# Mutating a nanobody against a Sebaldella zinc ribbon protein

The target is a putative zinc ribbon domain-containing protein from Sebaldella, or possibly one domain of it: MAEKICQSCAMTLNEEKYHGTNNDGSKNEDYCIFCFKDGDFTYEITMNEMVDKGIDFLKRFGGLNDKNREGIREILNIMYSGLKRWIE

The starting binder is a nanobody: QVQLVESGGGLVQAGDSLRLSCAASGRTSSIFETAWFRQAPGKEREFVAAIFSINGSTYYADSVRGRFTISKDNAKNTVNLRMNSLKSEDTAIYYCAAALAGAWIADPYSDDGVYWGQGTQVTVSS

Structure prediction before any mutation:
């Protein structure tokens, strides 16, 4: 199996307690507990909005400025576009 | 559950070069970005350089652009900072930091989804 990462937010899923839950209470194999509970996503946003959250985080973390914003946005788009939730 | 260890700091003369290394262990496949920060006495920590895991893109603070080069060795899980033409203003504790993919969604296992090394001192004398 490929490395376990959340197919919504890319968080590593290396312990069972961090897996999301299906409608029947069973462990979800694709999503983390913060993104997916009881068979539904815990928040509804577009991929662009998720990318915007990443941009806001990186502004606080540091290194993001007006000159590199577009390049960093492209990096986030590449990361998310490969995940199950955002492939559409 | 990423551990970062910096090495390569020391005392050098203005104009010298120095190479810092950041060795990562643990859940390194989740690292989205590795960055160097520095903090001089009495100042706030400032961004120095970053490299992104997906495509290797690099970014630099204006104060170091053209003098410093960040690079990644995927085989060794290390991120290096080559510092050329060092100035006394570069004197600081240099920290390596890694941001995990998804840090901005709420990773309850890290301080805001970021892991920090303990730092390595770089002192540039004239």
């Amino acid at each position: 199996m490929a490395e376990k990462i959340c197919q919504s937010c890319a968080m590593t899923l290396n312990e069972e307690k961090y897996h999301g839950t299906n409608n029947d209470g069973s462990k979800n194999e694709d999503y983390c507990i913060f993104c997916f509970k009881d068979g539904d996503f815990t928040y509804e946003i577009t991929m662009n909005e998720m990318v915007d959250k990443g941009i806001d985080f990186l502004k606080r973390f540091g290194g993001l400025n007006d000159k590199n914003r577009e390049g960093i946005r492209e990096i986030l788009n590449i990361m998310y576009s490969g995940l199950k939730r955002w492939i559409e | 559950q990423v551990q970062l260890v910096e090495s390569g700091g020391g005392l050098v003369q203005a104009g010298d070069s120095l190479r810092l290394s950041c060795a990562a262990s643990g859940r390194t496949s989740s690292i989205f970005e590795t960055a160097w920060f520095r903090q001089a006495p009495g100042k706030e920590r400032e961004f120095v350089a970053a490299i992104f895991s997906i495509n290797g893109s690099t970014y630099y603070a204006d104060s170091v652009r053209g003098r410093f080069t960040i690079s990644k060795d995927n085989a060794k899980n290390t991120v290096n900072l080559r510092m050329n033409s060092l100035k006394s203003e570069d004197t600081a504790i240099y920290y390596c930091a890694a941001a995990l993919a998804g840090a901005w969604i709420a990773d309850p296992y890290s301080d805001d989804g970021v892991y920090w090394g303990q730092g390595t001192q770089v002192t540039v004398s004239s």

The site is largely a hydrophobic, helical surface that includes the target's Phe57, Phe61, Ile75 and Met79, bordered by a loop carrying Ala10 and Thr12. Nanobody residues are numbered sequentially along the chain, not by an antibody scheme. Every structure and outcome here is a computed prediction, and nothing is measured in an assay.

Each step mutates the best design so far, called the parent, and is compared with it. Mutations are always in the binder, and the residues they touch are the target's.

1. Could p.Phe32Leu + p.Phe52Val give the binder a tighter hold? Phe32 in CDR1 rests on Ile75, Leu76 and Met79, and Phe52 in CDR2 on Ile72 and Ile75. No, the predicted hold is looser, and the parent stays. No reliable pose emerges. Smaller side chains may cover this helix poorly, though either mutation could be responsible.

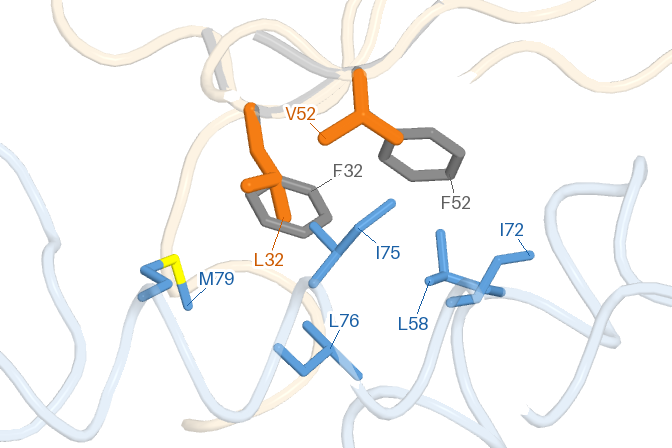
p.Phe32Leu + p.Phe52Val, laid onto the parent's pose near Ile72, Ile75, Leu76 and Met79, with old side chains gray, new ones orange and target residues blue. Only one of the repeated predictions is pictured each time, with dashes for its possible hydrogen bonds; a bond that most other predictions lack is treated as absent in the text.

2. Does p.Ser57Glu + p.Ala99Arg favour binding or disfavour it? The binder's Ser57 in CDR2 grazes Ile75, while Ala99 in CDR3 sits against Phe57 and Phe61. The pair is predicted to disfavour it and is dropped. The variant's placement is uncertain, but both mutations put charge beside greasy surfaces, a plausible cost.

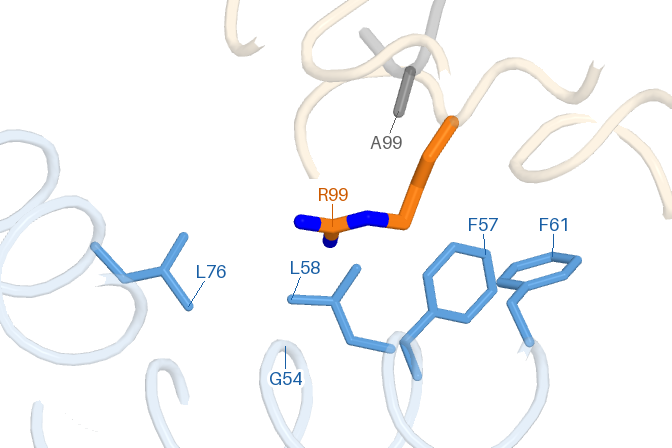
p.Ala99Arg with the target's Phe57, Leu58 and Phe61.

3. Could p.Glu33Leu + p.Trp104Tyr weaken the interaction? Glu33 in CDR1 touches Phe61. Trp104 in CDR3 contacts Lys53, Gly54, Phe57, Leu76, Met79 and Tyr80, hydrogen-bonding to the last. Unlikely; predicted binding stays similar, so the parent stands. Leu33 still touches Phe61, and Tyr104 keeps the hydrogen bond but gives up Leu76 and Met79. Among other shifts, the binder's Phe32 and Phe52 gain Leu58, which may compensate.

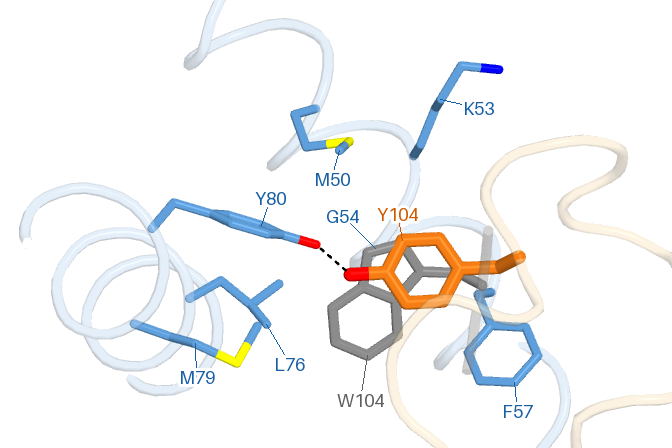
p.Trp104Tyr among the target's Lys53, Phe57, Leu76, Met79 and Tyr80.

4. Is the p.Ala35Val + p.Trp104Gly variant likely to gain or lose affinity? Ala35 in CDR1 lies against Phe61, and Trp104 fills the pocket between Phe57 and Tyr80. It is predicted to lose affinity and is set aside. There is no trustworthy pose. Glycine would leave that pocket empty, although crowding by valine could also contribute.

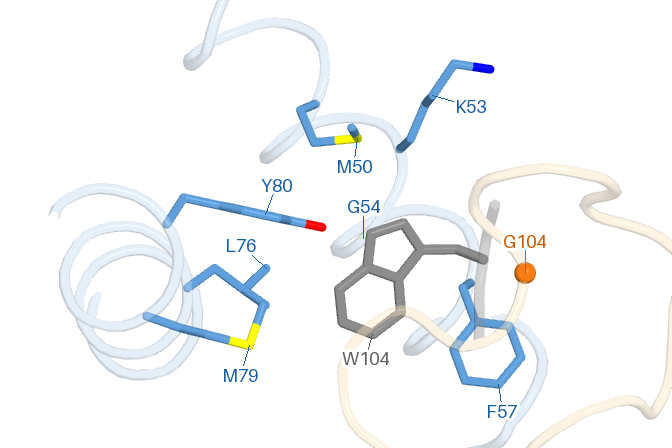
p.Trp104Gly, laid onto the parent's pose near the target's Phe57, Leu76 and Tyr80.

5. Could p.Ala101Pro tighten the hold? Ala101 in CDR3 touches Ala10. No, the computed hold is looser, and alanine stays. Proline restricts the backbone, but without a dependable pose the contacts cannot explain the loss.

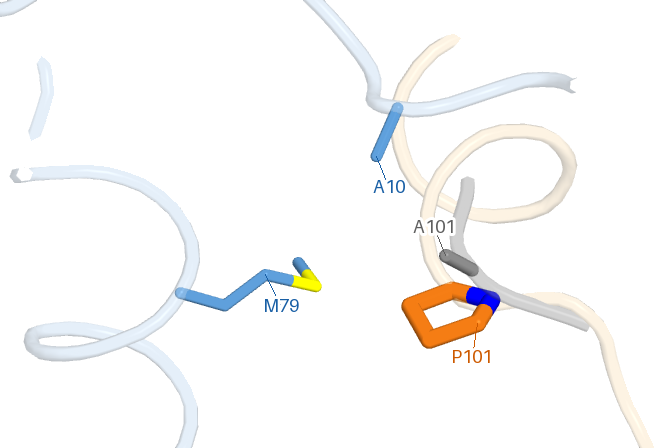
p.Ala101Pro, laid onto the parent's pose beside the target's Ala10 and Met79.

6. Does p.Glu33Arg + p.Ile54Arg favour binding or disfavour it? Glu33 meets Phe61, and Ile54 in CDR2 lies on Ile78 and Met79. The prediction favours it, and this becomes the parent. Arg33 lies along Leu58 and Phe61 and hydrogen-bonds to the backbone of Gly62, while Arg54 trades Ile78 for Ile5. Arginine's long stem and polar tip seem suited to the helix end at Phe61, though this step cannot divide the credit.

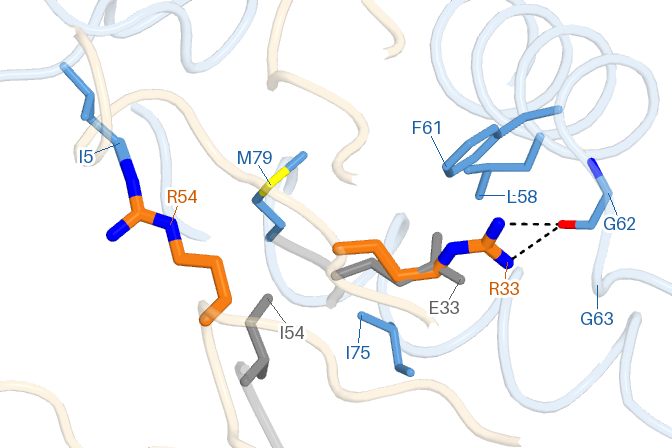
p.Ile54Arg + p.Glu33Arg with the target's Ile5, Leu58, Phe61, Gly62 and Met79.

7. Could p.Ser30Asn weaken the interaction? Ser30 in CDR1 hydrogen-bonds to Thr12. Yes, the model suggests it does, so serine is retained. Asn30 only brushes Met11 and Thr12, and the binder's Arg33 loses its bond to Gly62. Those missing hydrogen bonds probably account for the loss on this parent.

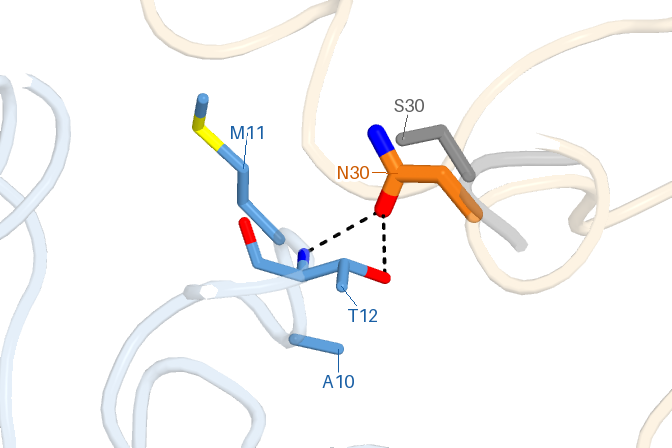
p.Ser30Asn beside the target's Ala10, Met11 and Thr12.

8. Should p.Phe32His + p.Arg54Ser gain or lose affinity? Here Phe32 covers Leu76 and Met79, and Arg54 reaches Ile5 and Met79. Predicted affinity falls steeply, and the pair is discarded. The binder finds no convincing pose. Both replacements offer less nonpolar surface around Met79, which may be the trouble.

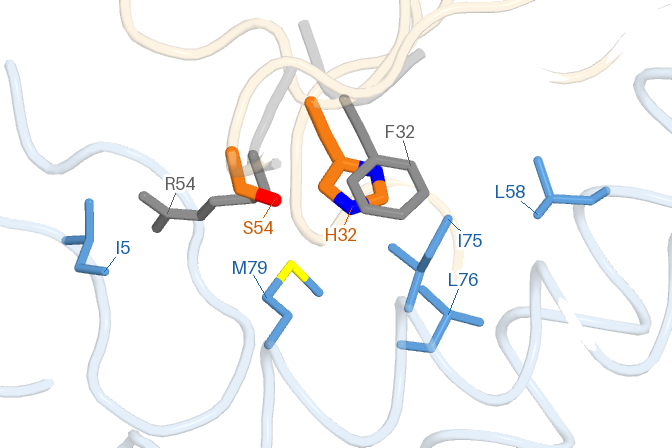
p.Phe32His + p.Arg54Ser with the target's Ile5, Leu76 and Met79.

9. Could p.Arg54Ile + p.Ala101Pro give a tighter hold? Arg54 touches Ile5 and Met79, and Ala101 touches Ala10. Yes, the modelled hold is tighter, making this the new parent. Ile54 returns to Ile78 and Met79, and Pro101 spans Ala10 and Met79, plausibly improving the hydrophobic cover. This design differs from the step 5 variant only in having Arg33 instead of Glu33, so that arginine matters, and proline's effect may depend on it.

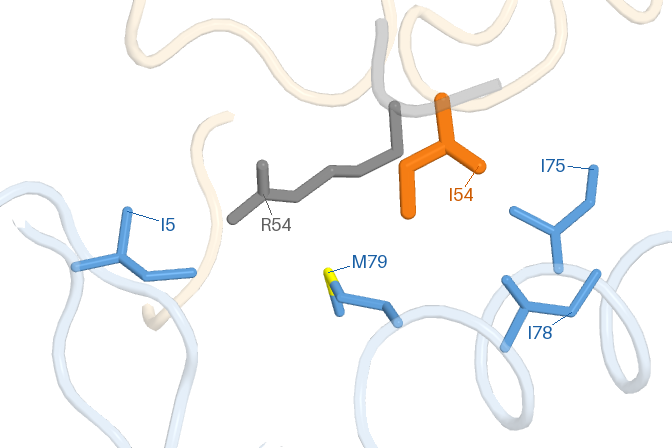
p.Arg54Ile near the target's Ile5, Ile78 and Met79.

10. Does p.Ser30Gln + p.Arg33Tyr favour binding or disfavour it? Ser30 bonds to Thr12, while Arg33 contacts Leu58 and Phe61 and bonds to the Gly62 backbone. The prediction disfavours it, leaving the parent in place. Gln30 and Tyr33 preserve all those interactions, so the contacts do not explain the result.

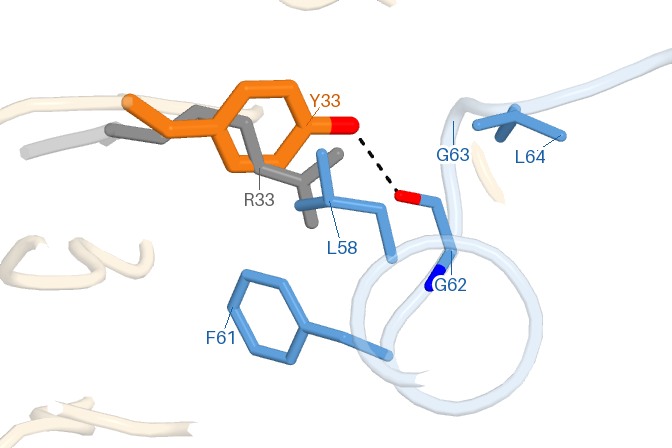
p.Arg33Tyr with the target's Leu58, Phe61 and Gly62.

11. Could p.Ser30Asn weaken the interaction on the current parent? Ser30 still hydrogen-bonds to Thr12. Unlikely; it is predicted to strengthen it, and is carried forward. Asn30 bonds to both Thr12 and the backbone of Ala10, as an amide with both donor and acceptor can. The parent has acquired Ile54 and Pro101 since step 7, and these may position the loop to make the extra bond.

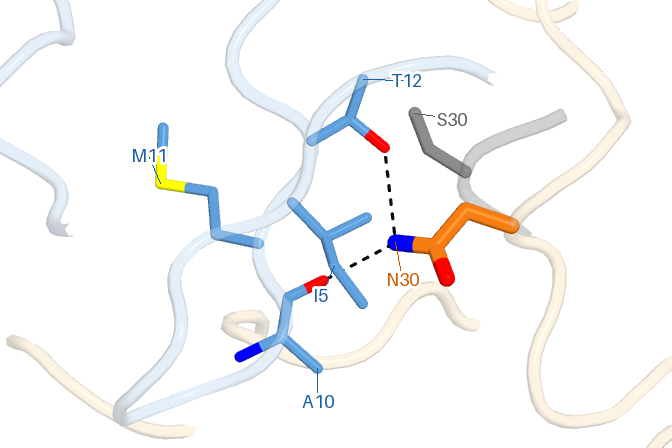
p.Ser30Asn with the target's Ile5, Ala10 and Thr12.

12. Is p.Ile105Val likely to gain or lose affinity? Ile105 in CDR3 nestles against Cys9, Tyr43 and Met50. Likely neither; computed affinity holds, and isoleucine stays. Valine reaches the same residues, suggesting that the extra carbon adds little.

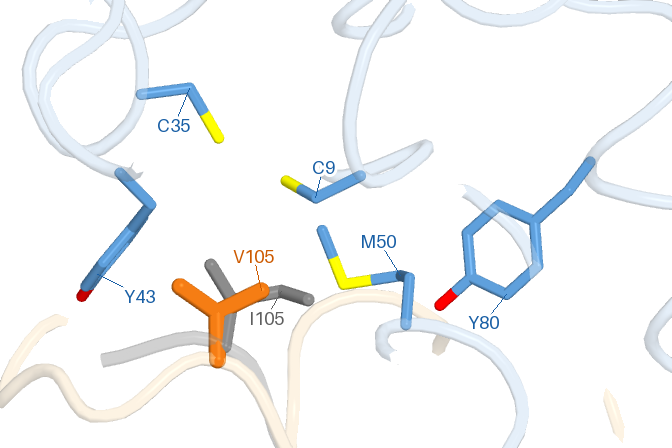
p.Ile105Val near the target's Cys9, Tyr43 and Met50.

13. Could p.Ser29Lys tighten the hold? Ser29 in CDR1 makes only glancing contact with Glu3 in this parent. No, the predicted hold stays similar, and the parent is unchanged. Lys29 skims Met1 and forms no salt bridge with Glu3, so the position appears peripheral.

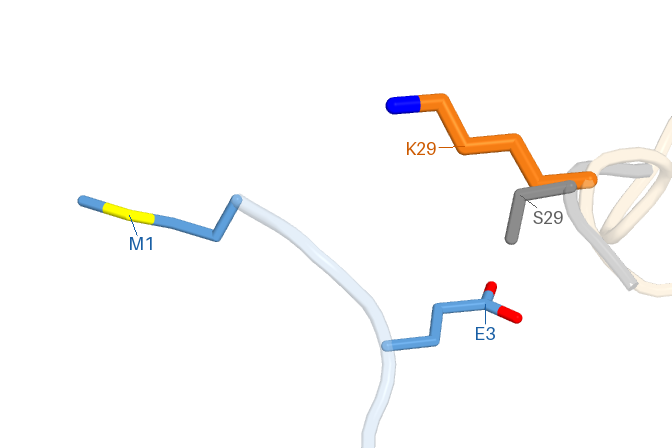
p.Ser29Lys beside the target's Met1 and Glu3.

14. Does p.Arg33Leu favour binding or disfavour it? Arg33 lies on Leu58 and Phe61, its tip bonded to Gly62. It strongly disfavours predicted binding and is rejected. No credible pose remains, and leucine's side chain cannot make that hydrogen bond. Leucine was tolerated in step 3, but there it replaced glutamate, in a design that had no such bond to lose.

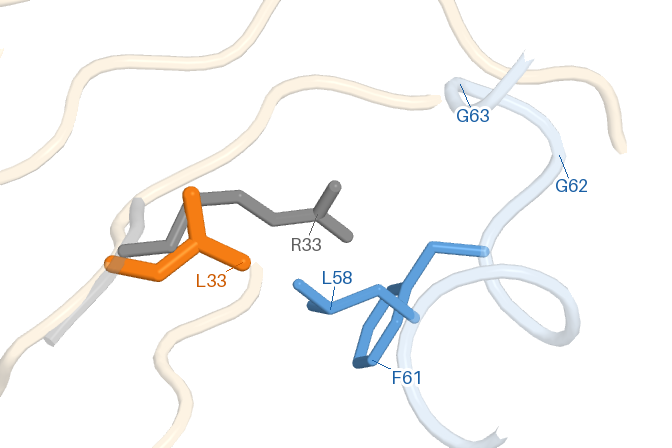
p.Arg33Leu near the target's Leu58, Phe61 and Gly62.

15. Could p.Pro101Leu + p.Asp111Gln weaken the interaction? Pro101 touches Ala10 and Met79, while Asp111 in CDR3 has no consistent partner. Yes, the predicted weakening is large, so neither is kept. Leu101 retains both contacts and Gln111 grazes Phe61, but Asn30 loses its Ala10 bond and Phe32 shifts from Ile75 to Leu58. A change in CDR3 may be unsettling CDR1, though the two mutations cannot be separated.

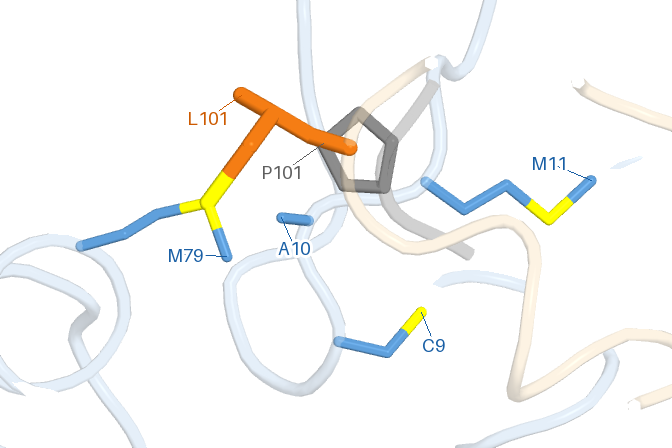
p.Pro101Leu with the target's Ala10, Met11 and Met79.

16. Would p.Arg33Leu + p.Pro108Ser gain or lose affinity? Arg33 engages Leu58, Phe61 and Gly62, and the backbone of Pro108 in CDR3 hydrogen-bonds to Arg60. It is expected to lose a great deal, and the parent stays. The pose is again unresolved. Leu33 alone produced a large loss in step 14, so little can be said about Ser108.

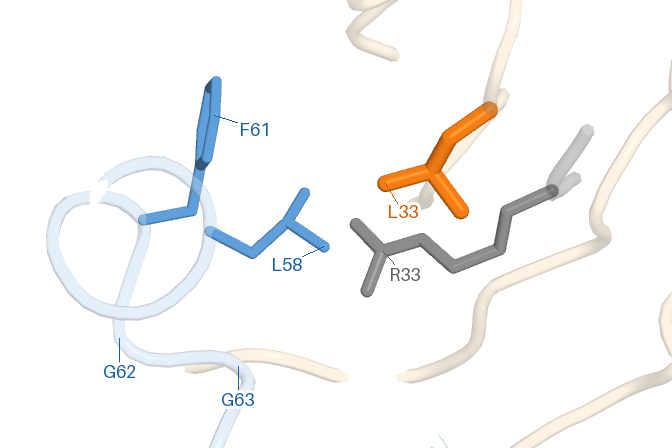
p.Arg33Leu with the target's Leu58, Phe61, Gly62 and Gly63.

17. Could p.Trp104Ile give a tighter hold? Trp104 contacts Lys53, Gly54, Phe57, Leu76 and Met79, and bonds to Tyr80. No, the modelled hold is looser, so tryptophan remains. Ile104 keeps only Lys53, Gly54 and Phe57. Given the similar result with tyrosine in step 3, this pocket seems to prefer an aromatic ring that can hydrogen-bond to Tyr80.

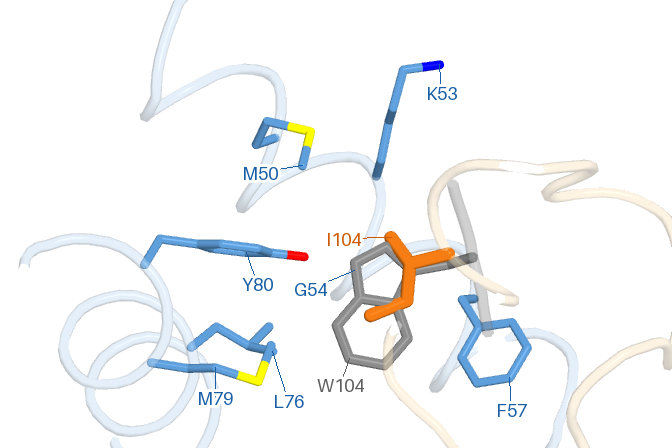
p.Trp104Ile among the target's Lys53, Gly54, Phe57 and Tyr80.

18. Does p.Ala97Pro favour binding or disfavour it? Ala97, at the base of CDR3, lightly touches Phe61. The prediction is heavily against it, and alanine is kept. The model cannot place the variant with confidence. Losing so slight a contact explains little; more likely, proline disturbs the strand leading into the loop.

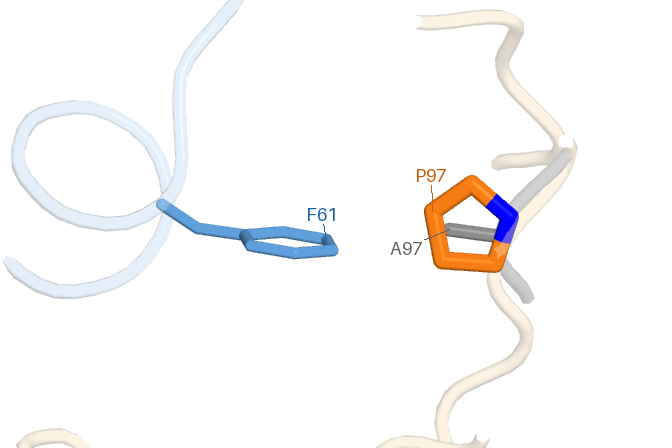
p.Ala97Pro, laid onto the parent's pose beside the target's Phe61.

19. Could p.Pro108Gly weaken the interaction? Pro108 bonds to Arg60 through its backbone. Unlikely; the prediction is a stronger interaction, and glycine is adopted. Gly108 has no persistent contact. Elsewhere, Asn30 gains Ile5, while Trp104 loses Met79 and Ile105 loses Tyr43. These changes offer no clear explanation, though a more flexible CDR3 may settle more comfortably.

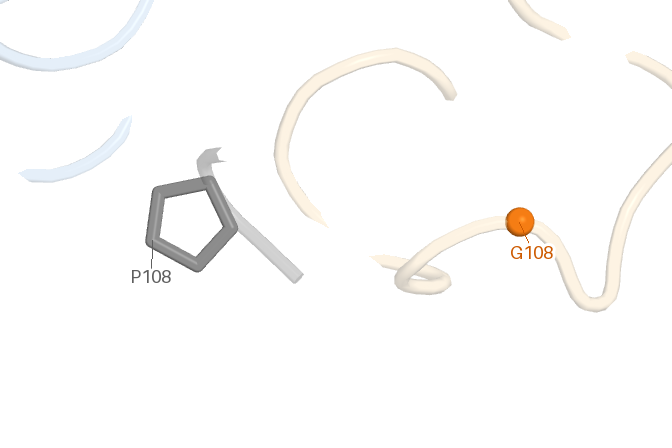
p.Pro108Gly, with the parent laid onto the new pose and no target residue close enough to draw.

The best design overall comes from step 19 and carries p.Ser30Asn + p.Glu33Arg + p.Ala101Pro + p.Pro108Gly. Its interface is confidently modelled, and its predicted binding is far better than the starting design's.

Its sequence is: QVQLVESGGGLVQAGDSLRLSCAASGRTSNIFRTAWFRQAPGKEREFVAAIFSINGSTYYADSVRGRFTISKDNAKNTVNLRMNSLKSEDTAIYYCAAALPGAWIADGYSDDGVYWGQGTQVTVSS

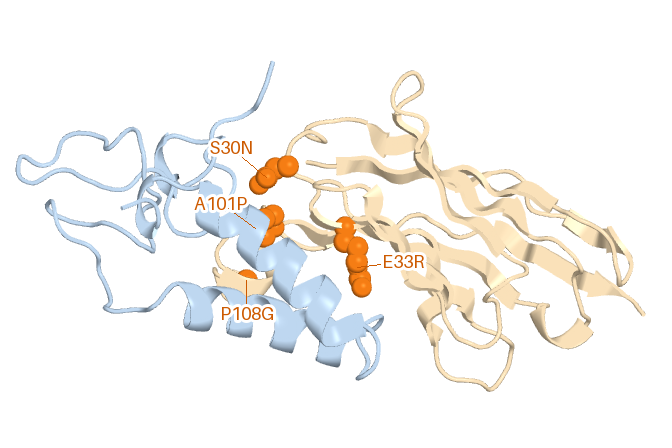
The whole final complex, with the target pale blue, the binder pale orange and side chains that differ from the start as orange spheres.

For this target, the predictions favour broad hydrophobic cover secured by a few hydrogen bonds. The binder's Phe32, Phe52 and Ile54 cover the helix from the target's Ile72 to Met79, while its Phe37, Val114 and Trp116 surround the target's Phe61. Binder position 104 does best with an aromatic side chain that bonds to the target's Tyr80, and position 105 accepts isoleucine or valine.

At binder position 33, the predictions favour arginine reaching the target's Gly62 backbone. With that in place, they favour Pro101 together with Ile54, then Asn30 bonding to the target's Ala10 and Thr12, and Gly108. Order matters, since Pro101 and Asn30 each fare worse on an earlier parent.

The predictions argue against replacing Arg33 with leucine, losing the aromatic ring at 104 or putting proline at 97. More tentatively, because the mutations come in pairs, they discourage smaller or more polar residues at 32 and 52, and new charges at 57 and 99.